# Editing an antibody Fv against 40S ribosomal protein S15a

The target was eukaryotic 40S ribosomal protein S15a.

Target sequence: MVKVNILAECLKDLVNAEKMGKKQVLLRPVSKVVLKFLRIMQKNGYIGEFEVIDDHRSKKVVVELIGRINKCGVISPRYDVPLADFEKWTNNILPSRQFGNVVLTTTYGILTHEECRKRHTGGKILGFFY

Starting Fv, numbered sequentially along each chain: VH: QVQLQESGPGLVAPSQSLSITCTVSGFSLTNYSVNWVRQPPGKGLEWLGMIWSDGSTNYNSALKSRLSISKDNSKSQVFLKMNSLHTDDTARYYCARLVIGVFDYWGQGTTLTVSS VL: DIVLTQSPASLSASVGETVTITCRASGNVFFLLAWYQQKQGKSPQLLVYYVSHLADGVPSRFSGSGSGTQYSLKINSLQPEDFGSYYCQHGLTIPLTFGGGTKLEIK

Predicted starting complex, target first:
Amino acid sequence: MVKVNILAECLKDLVNAEKMGKKQVLLRPVSKVVLKFLRIMQKNGYIGEFEVIDDHRSKKVVVELIGRINKCGVISPRYDVPLADFEKWTNNILPSRQFGNVVLTTTYGILTHEECRKRHTGGKILGFFY
Amino acid sequence: QVQLQESGPGLVAPSQSLSITCTVSGFSLTNYSVNWVRQPPGKGLEWLGMIWSDGSTNYNSALKSRLSISKDNSKSQVFLKMNSLHTDDTARYYCARLVIGVFDYWGQGTTLTVSS
Amino acid sequence: DIVLTQSPASLSASVGETVTITCRASGNVFFLLAWYQQKQGKSPQLLVYYVSHLADGVPSRFSGSGSGTQYSLKINSLQPEDFGSYYCQHGLTIPLTFGGGTKLEIK
Repeated sequence: MVKVNILAECLKDLVNAEKMGKKQVLLRPVSKVVLKFLRIMQKNGYIGEFEVIDDHRSKKVVVELIGRINKCGVISPRYDVPLADFEKWTNNILPSRQFGNVVLTTTYGILTHEECRKRHTGGKILGFFY
Repeated sequence: QVQLQESGPGLVAPSQSLSITCTVSGFSLTNYSVNWVRQPPGKGLEWLGMIWSDGSTNYNSALKSRLSISKDNSKSQVFLKMNSLHTDDTARYYCARLVIGVFDYWGQGTTLTVSS
Repeated sequence: DIVLTQSPASLSASVGETVTITCRASGNVFFLLAWYQQKQGKSPQLLVYYVSHLADGVPSRFSGSGSGTQYSLKINSLQPEDFGSYYCQHGLTIPLTFGGGTKLEIK
């Protein structure tokens, strides 16, 4: 059975709306993972405010776009990112050495690669934005 | 030094089962995933499946019904089992380490011939 | 499933020539594209990862480029040890798939 990746579809809609120059975008359906990913993007200054709208079946989110997203996406396999050579592997994904974010799932929750470095933890890759 | 080495039976009759072992050194199976890839004589590479650091697995859907991948972390071994062999399963079988979409280290491979 | 189509399937070239091998993906693979070299009778070896990063020990005459669905491997000034087969591979989704390969032979 083919599963729909909710996060991947939401990030695709987010990037497409940004490319079209829209000031906001409606994402639906959303999951807890989507909300956590959006919070991280917001904390890093890539999106503005977002508001959760709960209806009878699924949650929606309206996201304020500020024109700072170049690319974002999900990497479907949750690749292990080992602590050994962590900086090498995470930095080689990004377009430049100190810009952009790799997002990981860890025992501490969903973190950026910088947060993982500070906590000395590895994890499983979820996606990226820059 | 990261190393992977495959060992298997070499020759197997059709309809029987294959068991191949990948023995690894220089890294822990609790931190890395190991994948199986095969190559029929004179042909290209085909991904078969993987076992993740946490023990979960993914398989090539065309072969999923016949494949099983497992591991023993304490012995540094990964196992490939394949049932109901056909002559088309004749190939060289590799195990390889995977880091974020990249196979950075490969074993030397072991040849399987399925012949009656 | 993302399908990788390599071209050419085979290629004859002389030492000192420059060659380019292409890999077309049926969908965007972002940065998750790698190239492997396989010499006759040997296992594949990582050559280029994340489109353009050379693996350790790979000479600078190799270079990778591309984005979206179109990727290339270029070999400047071919050396005798460069003859063999080359495969592209993506890591964006399961299944991980390889291109059909390009056999590079001495002319």

All structures and outcomes were predicted by computer, without any laboratory measurement.

## 1. Heavy-chain 98 and light-chain 31

The first variant changed heavy-chain leucine 98 to tryptophan and light-chain phenylalanine 31 to leucine. Its predicted affinity came out far behind that of the starting design. Leu98, in CDR-H3, had rested against target Tyr79, while Phe31, in CDR-L1, had covered the target's hydrophobic Ile75, Ile93 and Phe128. The variant could not be placed reliably on the target, and either edit might have been responsible.

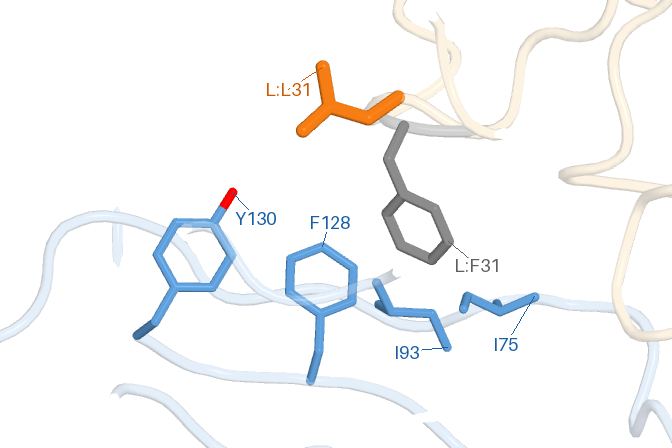
Light-chain phenylalanine 31 to leucine, overlaid on the earlier pose near target Ile75, Ile93, Phe128 and Tyr130, with the old side chain gray, the new one orange and target residues blue. These views use one predicted model apiece and draw its polar contacts as dashes; the text goes by what most predictions agree on, which may be fewer bonds.

## 2. Light-chain 53

With light-chain histidine 53 changed to leucine, the binder likely ranked alongside the starting design. Both side chains lay against target Asn92, suggesting that this CDR-L2 contact did not depend on histidine's polar ring. The edit was not kept.

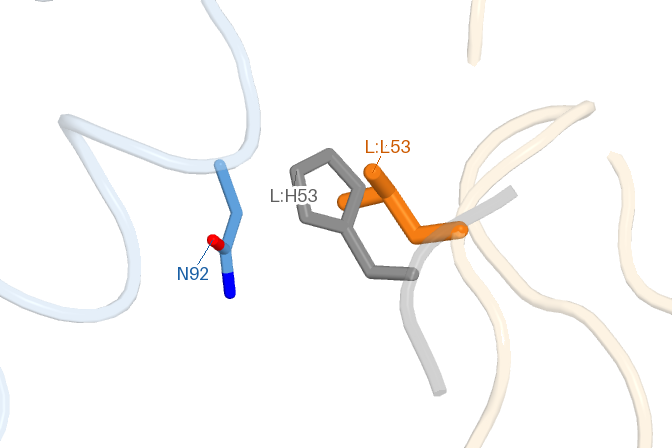
Light-chain histidine 53 to leucine, beside target Asn92.

## 3. Heavy-chain 32

Changing heavy-chain tyrosine 32 to lysine made the predicted interaction much weaker. The CDR-H1 tyrosine had leaned on target Pro82, and without it no dependable binding geometry emerged. Aromatic rings stack well against proline, and a flexible, charged lysine was probably a poor substitute.

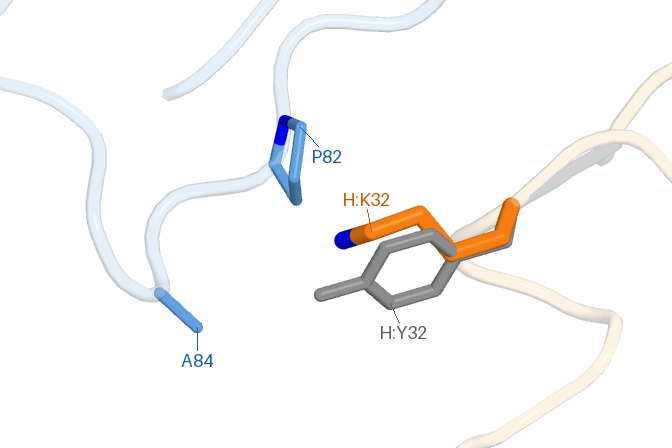
Heavy-chain tyrosine 32 to lysine, overlaid on the earlier pose near target Pro82 and Ala84.

## 4. Heavy-chain 98 and light-chain 49

This variant changed heavy-chain leucine 98 to proline and light-chain tyrosine 49 to histidine, and predicted affinity fell. Pro98 lost the contact with target Tyr79 and found no stable replacement. The framework residue Tyr49 had touched target Trp89 and Asn92, hydrogen bonding to the latter, whereas the shorter histidine only grazed Asn92. Both sites lost contact, so the cost could not be assigned to one.

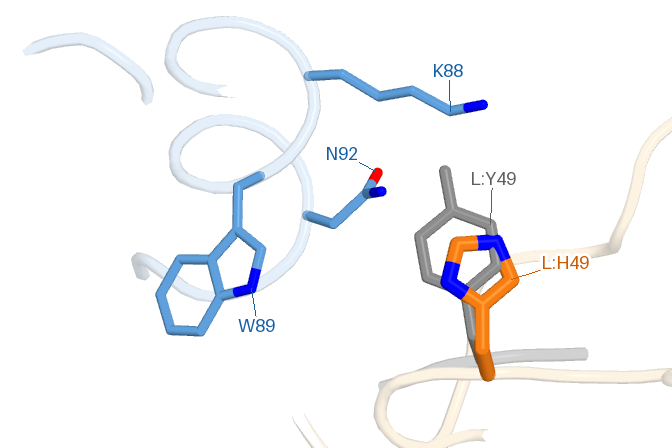
Light-chain tyrosine 49 to histidine, with target Lys88, Trp89 and Asn92.

## 5. Heavy-chain 98

Changing heavy-chain leucine 98 to tyrosine gave a binder predicted to be far looser than the starting design. Leucine had fitted against target Tyr79, but the tyrosine variant had no trustworthy placement. Together with the tryptophan variant, this suggested too little room for an aromatic ring.

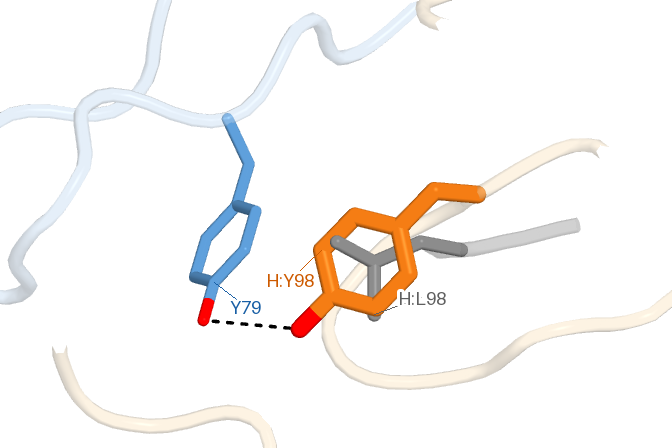
Heavy-chain leucine 98 to tyrosine, beside target Tyr79.

## 6. Heavy-chain 32 and 101

The binder with heavy-chain tyrosine 32 changed to glutamine and heavy-chain glycine 101 to valine greatly underperformed the starting design in the prediction. Its position on the target was uncertain. Glutamine removed the ring that had met target Pro82, and valine added bulk where the CDR-H3 glycine had just brushed target Tyr79. Either could have upset the fit.

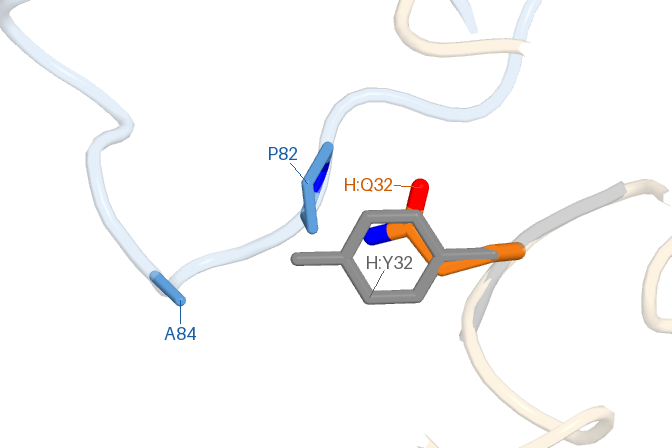
Heavy-chain tyrosine 32 to glutamine, overlaid on the earlier pose near target Pro82 and Ala84.

## 7. Heavy-chain 98

When heavy-chain leucine 98 was changed to isoleucine, predicted affinity came out ahead of the starting design's. Isoleucine kept the contact with target Tyr79, and heavy-chain Ser33 gained a hydrogen bond to target Asp80. The two side chains are equal in size, but isoleucine branches nearer the backbone, which may have seated the neighboring loops more favorably. This variant became the best design so far.

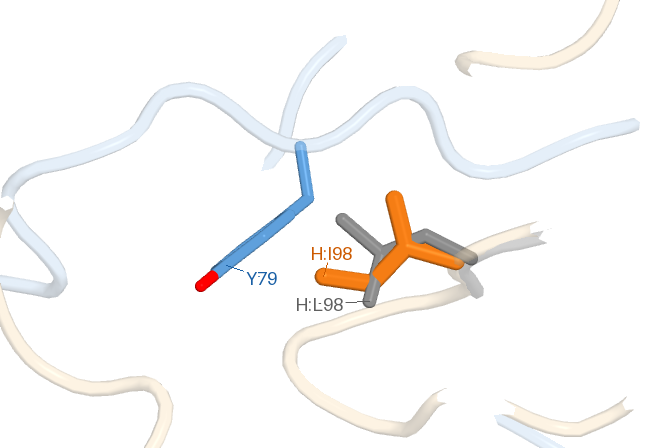
Heavy-chain leucine 98 to isoleucine, beside target Tyr79.

## 8. Heavy-chain 100

With heavy-chain isoleucine 100 changed to glutamine, the binder likely ranked far below the best design so far. Ile100, in CDR-H3, had nestled among target Tyr79, Val81 and Ile93, and the variant yielded no reliable complex. In this arrangement, a polar amide probably could not replace a hydrocarbon in such nonpolar surroundings.

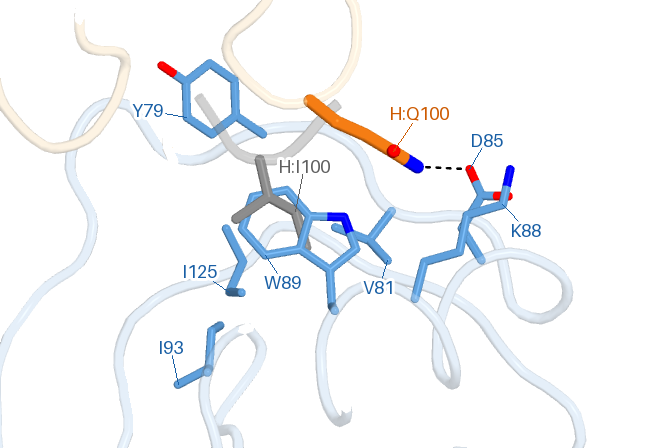
Heavy-chain isoleucine 100 to glutamine, with target Tyr79, Val81, Asp85, Lys88, Trp89, Ile93 and Ile125.

## 9. Heavy-chain 31 and 101

Changing heavy-chain asparagine 31 to glutamine and heavy-chain glycine 101 to methionine made the predicted interaction much weaker than in the best design so far. Asn31 had only skimmed target Asp80 and Pro82, as Gly101 had target Tyr79, yet the variant's placement became unreliable. Crowding at 101 was plausible, although the edits were not separated.

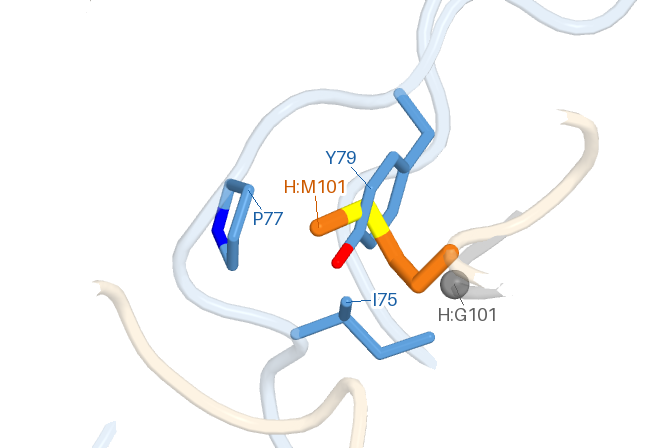
Heavy-chain glycine 101 to methionine, overlaid on the earlier pose near target Ile75, Pro77 and Tyr79.

## 10. Light-chain 31

For the variant changing only light-chain phenylalanine 31 to leucine, predicted affinity fell relative to the best design so far. Leucine still reached target Ile93 but lost Ile75 and Phe128, and a new contact between heavy-chain Ile100 and target Trp89 did not compensate. Hydrophobicity alone seemed insufficient, since spanning this patch apparently took the broader ring.

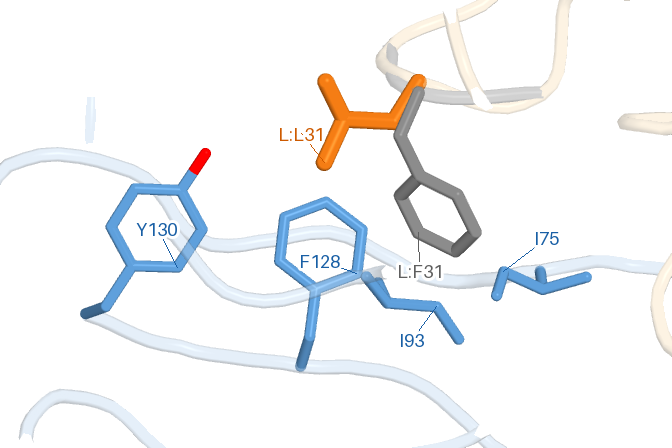
Light-chain phenylalanine 31 to leucine, with target Ile75, Ile93, Phe128 and Tyr130.

## 11. Light-chain 50

Changing light-chain tyrosine 50 to tryptophan gave a binder predicted to be looser than the best design so far. Both rings met target Trp89, Asn92 and Ile93 from CDR-L2. However, light-chain Tyr49 lost touch with target Asn92, and light-chain Leu92 with target Ile75. The larger ring may have preserved its own contacts by displacing others.

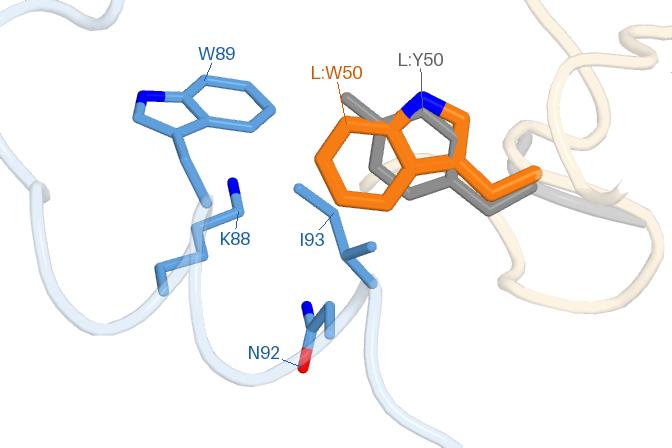
Light-chain tyrosine 50 to tryptophan, with target Lys88, Trp89, Asn92 and Ile93.

## 12. Light-chain 50 and 93

The binder with light-chain tyrosine 50 changed to glutamate and light-chain threonine 93 to leucine was predicted to greatly underperform the best design so far. No credible complex was obtained. Glutamate put a charge where a ring had met target Trp89, Asn92 and Ile93, while leucine replaced a small polar CDR-L3 residue beside target Ser76. Both were plausible mismatches, and neither was tested alone.

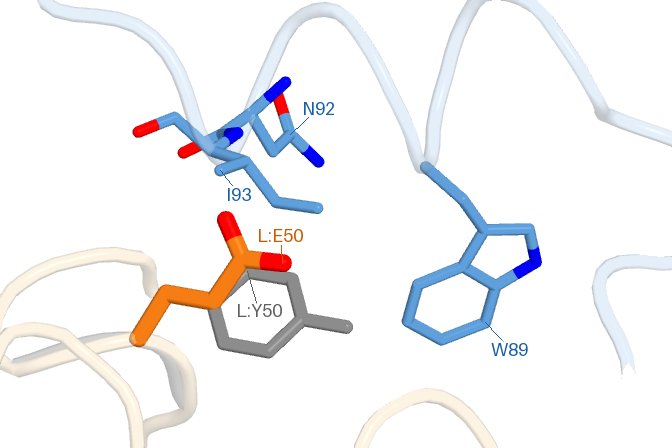
Light-chain tyrosine 50 to glutamate, overlaid on the earlier pose near target Trp89, Asn92 and Ile93.

## 13. Heavy-chain 99

When heavy-chain valine 99 was changed to isoleucine, predicted affinity came out even with the best design so far. Both CDR-H3 side chains rested on target Trp89, and the extra carbon found no new partner. Valine was retained.

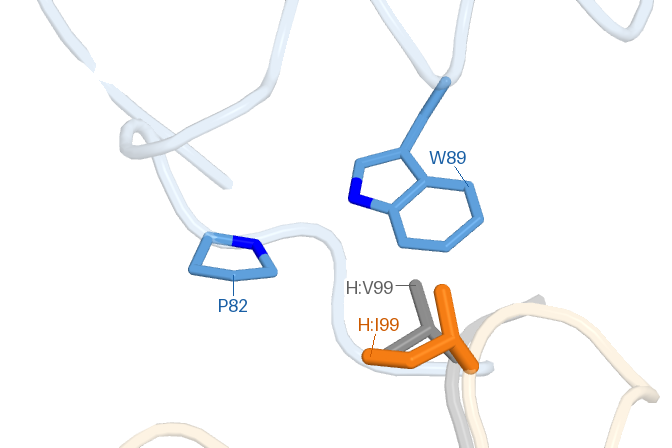
Heavy-chain valine 99 to isoleucine, with target Pro82 and Trp89.

## 14. Heavy-chain 101

With heavy-chain glycine 101 changed to asparagine, the binder likely ranked far below the best design so far. Glycine's faint contact with target Tyr79 did not explain so large an effect, and the variant could not be positioned with confidence. All three variants with a side chain here fared badly, though only this one isolated the position. The loop may have needed glycine's small size or backbone freedom.

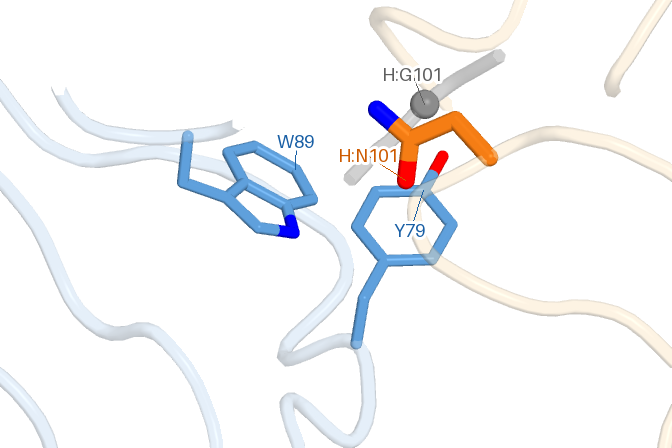
Heavy-chain glycine 101 to asparagine, with target Tyr79 and Trp89.

## 15. Heavy-chain 100 and light-chain 30

Changing heavy-chain isoleucine 100 to glutamine and light-chain phenylalanine 30 to tyrosine made the predicted interaction stronger than in the best design so far. The Fv shifted on the target. Gln100 left the nonpolar site at target Tyr79, Val81 and Ile93, hydrogen bonded to target Asp85, Lys88 and Trp89, and lay against Trp89. Tyr30, in CDR-L1, kept target Phe128 and exchanged Gly73 for Ile93.

Light-chain Phe31 gained target Lys88, Trp89 and Asn92. Meanwhile, heavy-chain Tyr32 left target Pro82, and heavy-chain Ser33 and Ser53 lost their hydrogen bonds to target Asp80.

The glutamine edit alone had been very unfavorable in variant 8, so Tyr30 may have enabled an orientation in which the amide found polar partners. Tyr30 was never tested alone, and both edits were carried forward.

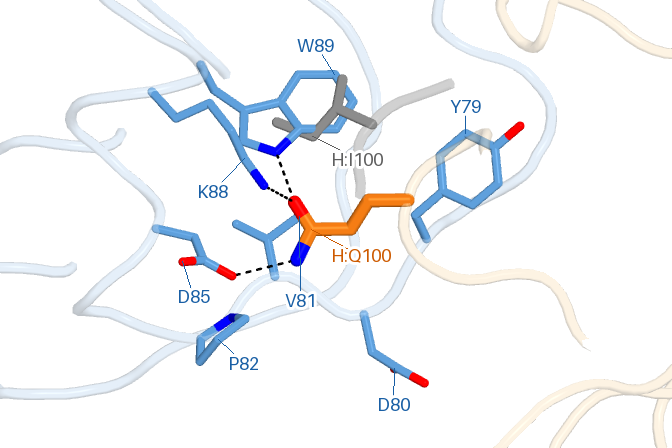
Heavy-chain isoleucine 100 to glutamine, with target Tyr79, Asp80, Val81, Pro82, Asp85, Lys88 and Trp89.

## 16. Heavy-chain 52

For the variant changing heavy-chain tryptophan 52 to leucine, predicted affinity rose above that of the best design so far. The CDR-H2 tryptophan had covered target Pro77, Arg78 and Tyr79, whereas leucine touched only Pro77. However, heavy-chain Ser53 regained its hydrogen bond to target Asp80, and light-chain Thr93 reached target Val74. Removing bulk may have let the shifted Fv settle closer. The edit was kept.

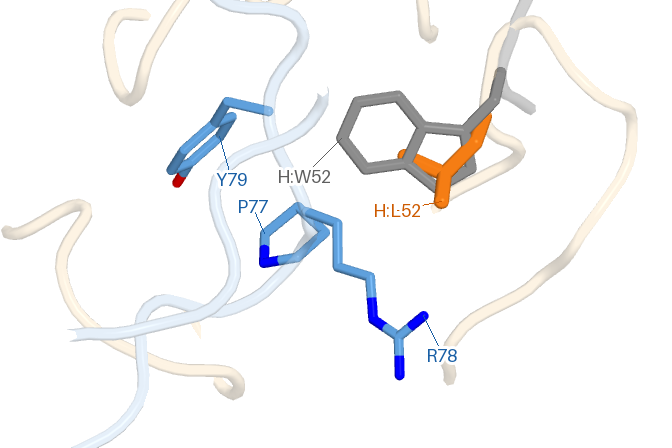
Heavy-chain tryptophan 52 to leucine, with target Pro77, Arg78 and Tyr79.

## 17. Light-chain 94

Changing light-chain isoleucine 94 to valine gave a binder predicted to be on par with the best design so far. Both residues touched target Ser76 and Pro77 and hydrogen bonded to Ser76 through their backbone. This CDR-L3 position thus seemed to rely little on isoleucine's extra carbon. The edit was not kept.

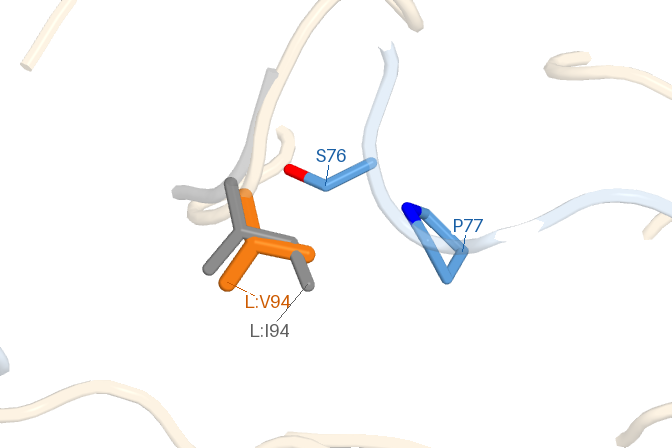
Light-chain isoleucine 94 to valine, with target Ser76 and Pro77.

## The final design

The best design overall was variant 16, carrying heavy-chain Leu52, Ile98 and Gln100 with light-chain Tyr30. It was predicted to bind far better than the starting design, and its interface was modelled with confidence.

Final sequence: VH: QVQLQESGPGLVAPSQSLSITCTVSGFSLTNYSVNWVRQPPGKGLEWLGMILSDGSTNYNSALKSRLSISKDNSKSQVFLKMNSLHTDDTARYYCARIVQGVFDYWGQGTTLTVSS VL: DIVLTQSPASLSASVGETVTITCRASGNVYFLLAWYQQKQGKSPQLLVYYVSHLADGVPSRFSGSGSGTQYSLKINSLQPEDFGSYYCQHGLTIPLTFGGGTKLEIK

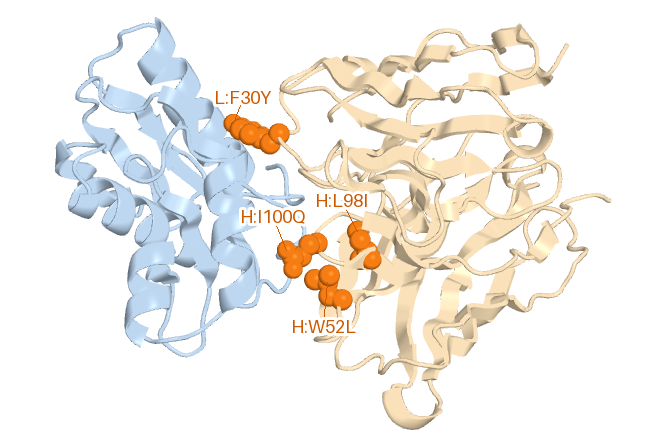
The final complex, with the target pale blue, the binder pale orange and the side chains that differ from the start as orange spheres.

## What the predictions favored for this target

Along the target loop from Ile75 to Asp80, the predictions favored compact aliphatic side chains supported by hydrogen bonds. Heavy-chain Ile98 met target Tyr79, while heavy-chain Met50 and Leu52 and light-chain Ile94 and Leu96 gathered around target Pro77. The light-chain backbone bonded to target Ser76 through residues 92 and 94, and to target Tyr79 through Gly91. Heavy-chain Ser53 bonded to target Asp80, and nearby heavy-chain Asp54 formed a salt bridge with target Lys124.

On the target helix from Asp85 to Ile93 and the adjoining surface, they favored aromatic rings and one well-placed amide. Light-chain Phe31 spanned target Lys88, Trp89, Asn92 and Ile93, and light-chain Tyr50 hydrogen bonded to target Lys88. Light-chain Tyr30 covered target Ile93 and Phe128 and hydrogen bonded to target Tyr130. Heavy-chain Gln100 engaged target Asp85, Lys88 and Trp89, but was favored only in combination with light-chain Tyr30.

The predictions argued against an aromatic ring at heavy-chain 98, replacing heavy-chain Gly101, lysine at heavy-chain 32, leucine at light-chain 31 and tryptophan at light-chain 50, although all were tested before the Fv shifted. Conservative aliphatic swaps at heavy-chain 99 and light-chain 94 made little difference, as did leucine at light-chain 53. Overall, the predictions favored side chains that fitted their site and left neighboring contacts room to form.